# A minibinder against a bacterial DUF6922 domain-containing protein

Target sequence: MDKNLKILKELFWDYEWSSVLEKIDSPFVIARVLEIGDEEQVKTLEKAIGKRKVRRFLKKYGRRFLSEMSYNFWIYCYETNKKTQRSYIGNKRSFGRR

Starting binder: MKLDELVDELIKEFEEYAKKYEDKEELLDKFFDYVIKNVLEDYPSDSAVFAFFKIFREIRRLEKEGYSKEELAEELRELLREKLKKYFN

Modelled complex:
Amino acid sequence: MDKNLKILKELFWDYEWSSVLEKIDSPFVIARVLEIGDEEQVKTLEKAIGKRKVRRFLKKYGRRFLSEMSYNFWIYCYETNKKTQRSYIGNKRSFGRR
Amino acid sequence: MKLDELVDELIKEFEEYAKKYEDKEELLDKFFDYVIKNVLEDYPSDSAVFAFFKIFREIRRLEKEGYSKEELAEELRELLREKLKKYFN
């Protein structure tokens, strides 16, 4: 079992943890972590389910499941709406073009 | 750019947005979007970018508690100075 997943448990105080783990990649779980999770918690989710699933969530469900502020922030981070479609190697630190 | 210069520039922009948008909720949505799209690209670390996000969460919380536009500007200035300090010289 990945010990790192336990750091997400506090975000789901209102649910049985085993149920959350069974649906770790569901829109509900992803939304909760992106909306209120700290940096380490978000990174842990991403490692567990992969960047592609987070991007798919943002594109398909993000506007409905996230506050406008959180949606805009995470779209920026994952660049799913970027016009240039430039590779994200070197990412936020080295990417200064538009 | 030095932290104090960045903070001053952001507060000037916030005050311009405050003149433009009467509604506090809309003011914050528009200002946060401006920062995300125009400011965050200049920062070298994911942690610095996330610090902005945490500041935005706190300012939204204060707005929901009824803080005035002027009080929000003051709190924003202090949060920017306090939370971003470790990412600048």

All structures and binding outcomes here are computed predictions, with no experiment behind them.

## The surface around target residues 35 to 39

The first mutant carried E41R and R57H. The binder's E41 had made a backbone hydrogen bond to the target's Y76, while R57 had hydrogen-bonded to the backbone of target E35 and G37 and rested against target I36. With these mutations, the binder was predicted to bind far worse. R41 kept its bond, but H57 turned to target M69 and S70, and the salt bridge from binder K54 to target D38 broke. Histidine was probably too short to replace arginine, though either mutation could have contributed. The starting binder remained the best design so far, the base for each new mutant until surpassed.

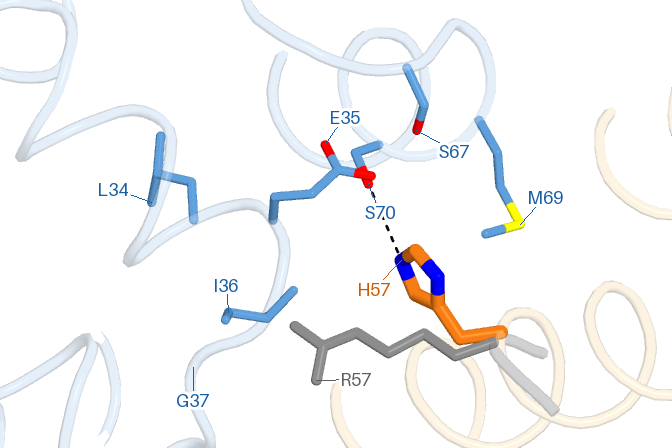
R57H near target E35, G37, M69 and S70, with the old side chain gray, the new one orange and target residues blue. Here and below, any dashes link polar atoms that lie close in one sampled model; the discussion ignores those that don't recur across predictions.

Next came D33E and F50Y. D33 had grazed target N72, and F50 had lain against target D38, E39, F73 and W74. Owing to this pair, the modelled complex weakened. E33 made no steady contact. Y50 added a hydrogen bond to the target's G37 backbone, but the binder shifted and the K54 salt bridge was lost. Accommodating the hydroxyl may have cost more than its bond repaid.

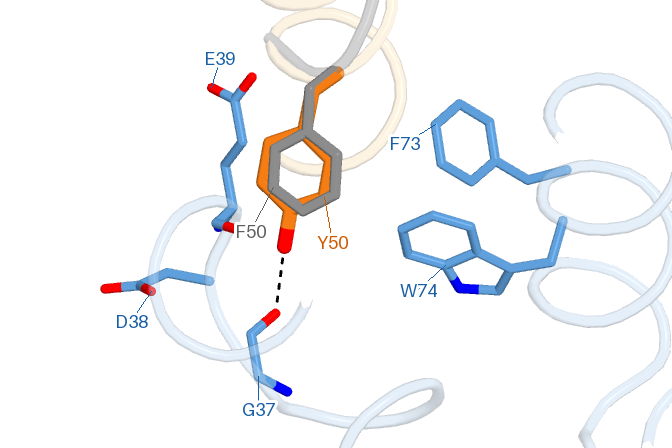
F50Y beside target G37, D38, E39, F73 and W74, with the old binder laid onto the new pose.

## The target helix from E68 to Y76 and its surroundings

The third mutant combined D29N and E41K. D29 had sat near the like charge of target E68, and E41 had bonded through its backbone to target Y76. Given these mutations, the variant was expected to surpass the starting binder, and both were carried forward. N29 packed against E68 and hydrogen-bonded to it, while K41 only brushed Y76. Replacing a repelling carboxylate with a neutral amide was the likeliest explanation, although it was not tested alone.

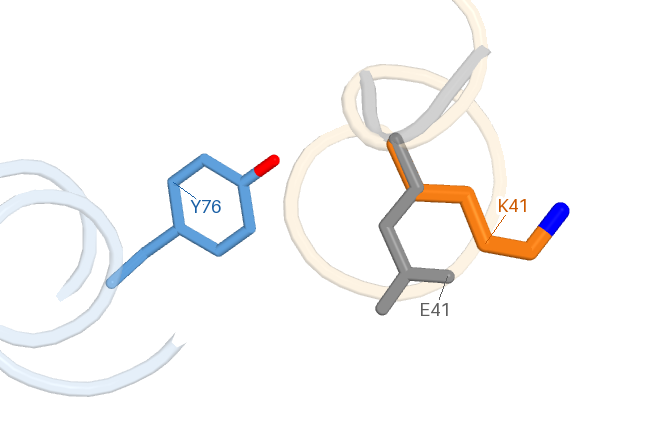
E41K beside target Y76, with the old binder laid onto the new pose.

D33N and R57K followed. D33 had lightly touched target N72, and R57 now bonded to the backbone of target L34, E35 and G37. Against the best design so far, the prediction came out far worse. N33 behaved like the aspartate. K57 kept only the E35 bond and leaned on target M69, and the K54 salt bridge broke. Positive charge alone seemed insufficient, perhaps because arginine's broad guanidinium group can reach several carbonyls at once.

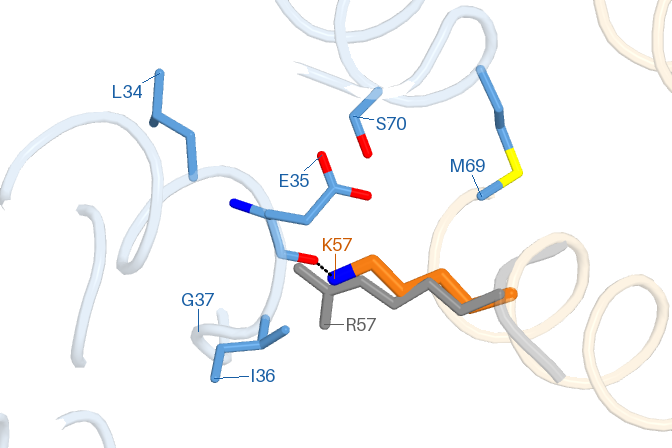
R57K near target L34, E35, I36, G37 and M69.

The fifth mutant carried Y43F and V49N. Y43 had skimmed target R86, and V49 had packed against target F73. Predicted binding was better than that of the best design so far, so both mutations were kept. F43 had no steady contact and N49 still lay against F73. The binder shifted, and R57 exchanged its backbone bond to target L34 for one to target I36. These contacts did not clearly explain the gain.

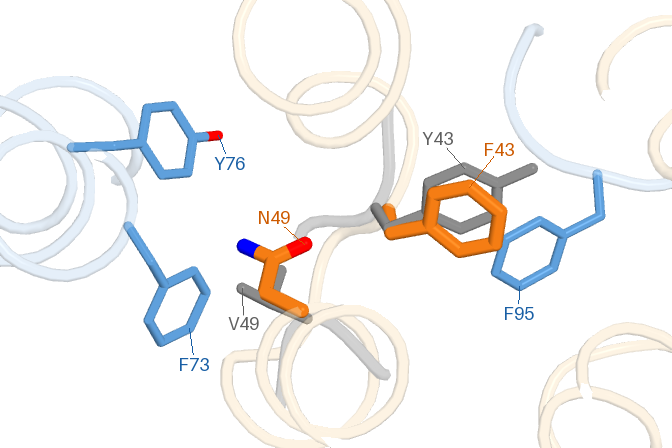
V49N and Y43F with target F73, Y76 and F95, the old binder laid onto the new pose.

## The rim of the interface

D4E and K30E changed two residues with no steady target contact. With both in place, the binder was predicted to bind about as well as before, and they were not kept. E4 stayed out of contact, E30 came near the like charge of target E68, and binder F53 lost its packing on target M69. Any repulsion from E30 was apparently mild.

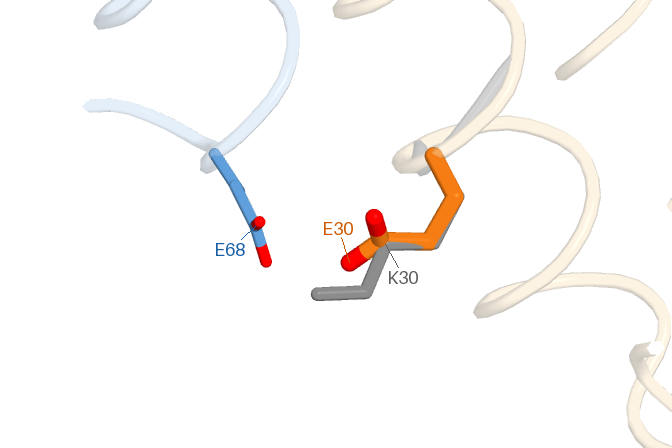
K30E near target E68.

The next mutant paired S47R with Y87V. S47 had hydrogen-bonded to target E39, whereas Y87 had no lasting contact. Owing to these mutations, the computed complex weakened. V87 made no contact either, and R47 only grazed E39, forming no salt bridge despite its opposite charge. The short serine probably suited the spacing better, although Y87V could have disturbed the binder's own packing.

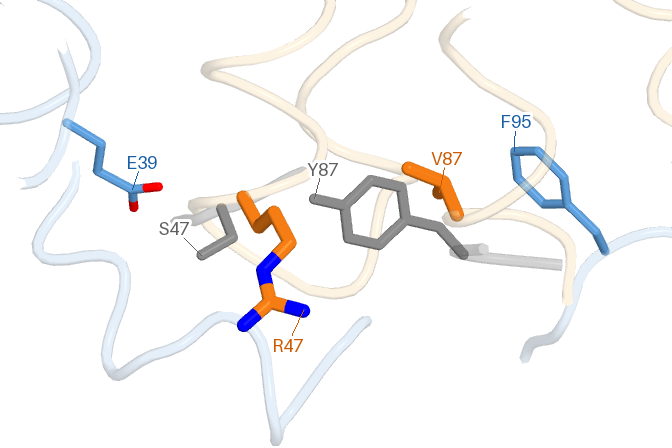
S47R and Y87V with target E39 and F95.

## The hydrophobic patch and the binder's loop

K41R and F50L came next. K41 by now made a backbone hydrogen bond to target Y76, and F50 packed against target D38, E39, F73 and W74. Given this pair, the variant was expected to fall far short of the best design so far. R41 preserved the bond, but L50 lost contact with D38 and the K54 salt bridge disappeared. Leucine probably filled this site less well than a flat ring. R41 had also been in the first mutant, however, and could not be ruled out.

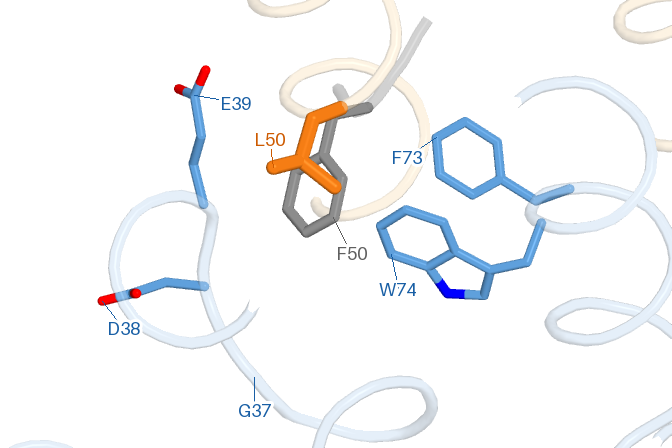
F50L beside target D38, E39, F73 and W74.

The ninth mutant combined F43Y and F56Q. F43 had no steady partner, and F56 had rested on target M69. Compared with the best design so far, the prediction was far worse. Y43 made no steady contact and Q56 still touched M69, but the binder shifted, pulling its F32 off M69 and its N29 off target E68. A polar amide was probably a poor substitute for an aromatic ring against methionine, though restoring Y43 may also have mattered.

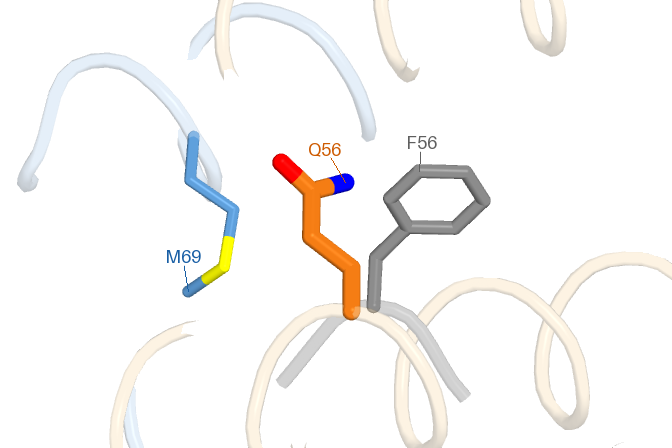
F56Q beside target M69.

L28I and F43N followed. L28 had just reached target M69, and F43 had no regular contact. Predicted binding was on par with that of the best design so far, which stayed in place. Neither new residue held the target, and binder I36 and N49 slipped off target F73 at no evident cost. Position 43 seemed not to need a ring.

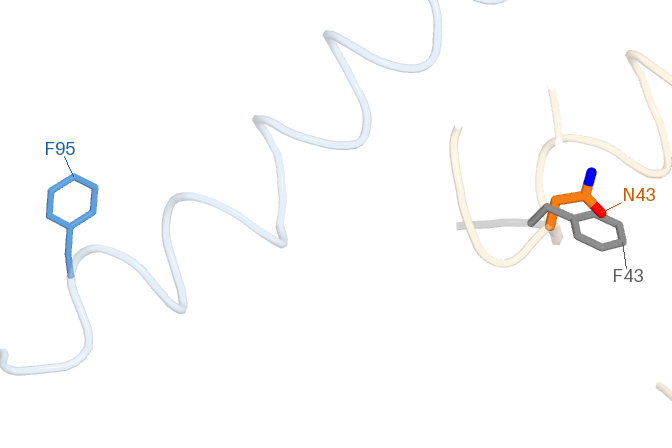
F43N with target F95.

The next mutant carried P44Y and R57Y. P44 had made a backbone hydrogen bond to target Q85, and R57 had bonded to the backbone of target E35, I36 and G37. With these mutations, the binder was predicted to bind far worse. Y44 merely brushed target K92, F95 and R97. Y57 hydrogen-bonded to E35 alone and packed on E35 and M69, and the K54 salt bridge broke. A single hydroxyl probably could not replace arginine's several donors, and losing proline may have loosened the binder's loop.

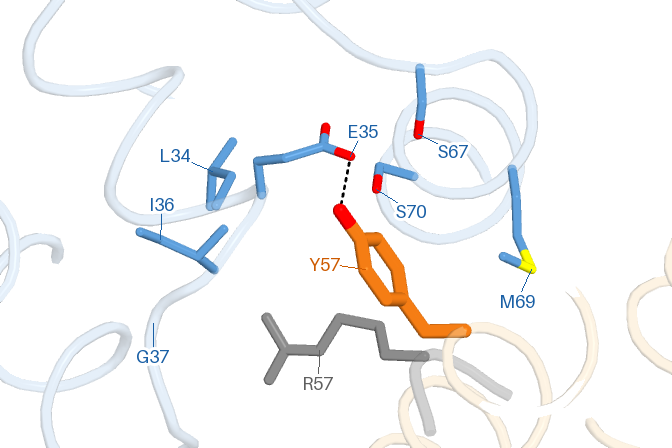
R57Y near target E35, I36, G37 and M69.

## The binder's second and third helices

F32Y and I36S both lay on the binder's second helix. F32 had packed against target M69 and F73, and I36 against target N72, F73 and Y76. Owing to this pair, the modelled complex weakened greatly. Y32 kept both partners, but S36 hardly reached N72 and Y76 and left F73, as did binder N49. Serine was probably too small and polar to cover these rings, a loss that a new salt bridge from binder D46 to target R86 did not offset.

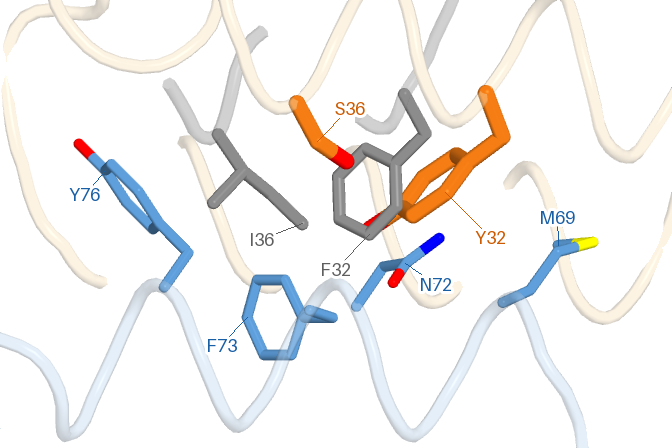
F32Y and I36S against target M69, N72, F73 and Y76.

L40Y and D46S came next. L40 had lain against target F73 and Y76, and D46 had grazed target E39. Given these mutations, the variant was expected to fall short of the best design so far. Y40 kept both partners, and S46 hydrogen-bonded to the backbone of target Y88, G90 and N91. However, the binder shifted and its I36 and N49 came off F73. The bulkier tyrosine may have crowded its neighbours, or the new bonds may have drawn the binder aside.

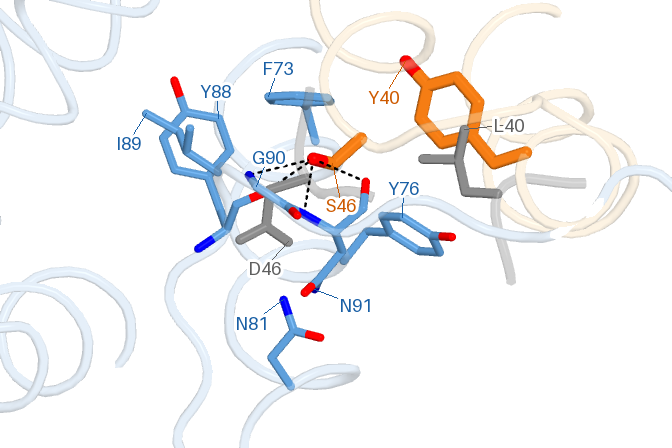
D46S and L40Y with target F73, Y76, Y88, G90 and N91.

Another mutant joined K2A with F53P. K2 had no steady contact, while F53 had nestled among target M69, S70, F73 and W74. Relative to the best design so far, the prediction was far worse, and the binder could not be reliably placed on the target. Proline was the probable cause, since it removed a central ring and, lacking a backbone NH, tends to break helices.

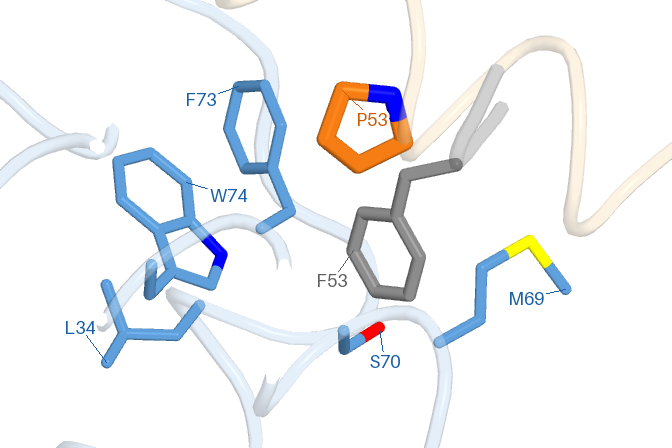
F53P with target M69, S70, F73 and W74.

F50A and K54H altered the same helix. F50 had covered target D38, E39, F73 and W74, and K54 had formed the salt bridge to D38. Predicted binding was far worse than that of the best design so far, again without a trustworthy arrangement of the complex. Alanine presumably left a gap, and histidine, shorter than lysine and mostly neutral, was a poor partner for aspartate. The two effects could not be separated.

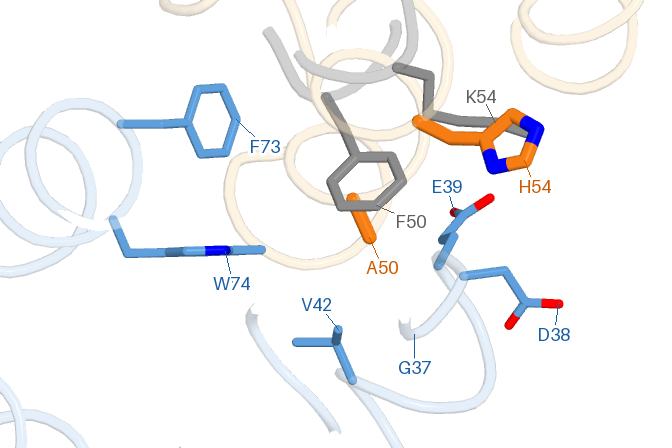
F50A and K54H with target D38, E39, F73 and W74.

L40K and R57A followed. L40 had packed against target F73 and Y76, and R57 had held the backbone of target E35, I36 and G37. With these mutations, the binder was predicted to bind far worse. K40 only skimmed target Y76, C77 and T80, A57 barely reached target M69, and binder N29 left target E68. Losing hydrophobic packing and backbone bonds together probably loosened both sides of the interface.

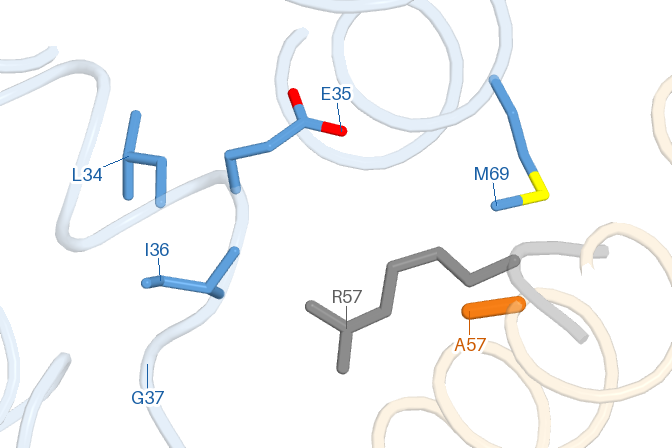
R57A near target E35, I36, G37 and M69.

## What the target wants from a binder

The best design overall carried D29N, E41K, Y43F and V49N. It had a confidently modelled interface and was predicted to bind far better than the starting binder.

Final sequence: MKLDELVDELIKEFEEYAKKYEDKEELLNKFFDYVIKNVLKDFPSDSANFAFFKIFREIRRLEKEGYSKEELAEELRELLREKLKKYFN

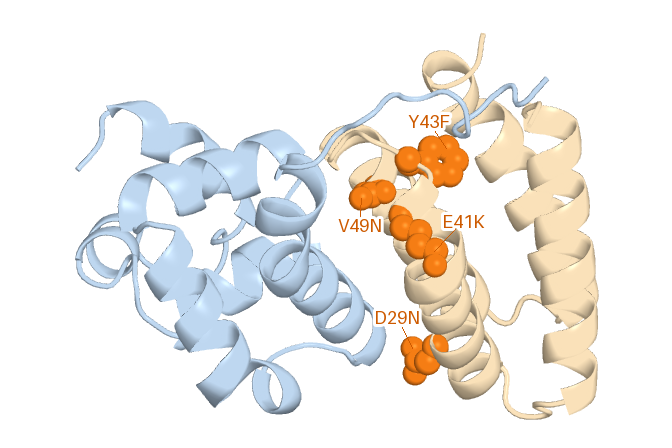
The whole final complex, with the target pale blue, the binder pale orange and side chains that differ from the start as orange spheres.

Because mutations came in pairs, each preference remained an inference. The predictions favored hydrophobic cover over the target's M69, F73, W74 and Y76, supplied by aromatic rings at binder positions 32, 50, 53 and 56 and aliphatic side chains at 36 and 40. They also favored arginine at binder position 57 for the target backbone from E35 to G37, lysine at 54 for target D38, serine at 47 for target E39, and a neutral amide at 29 beside target E68. Binder positions 4, 28, 30 and 43 tolerated some change.

The predictions argued against replacing R57, putting proline in the third helix, making the hydrophobic residues smaller or more polar, and adding tyrosine at 40 or 50. New hydrogen bonds did not guarantee better predicted binding when existing contacts were lost along the way.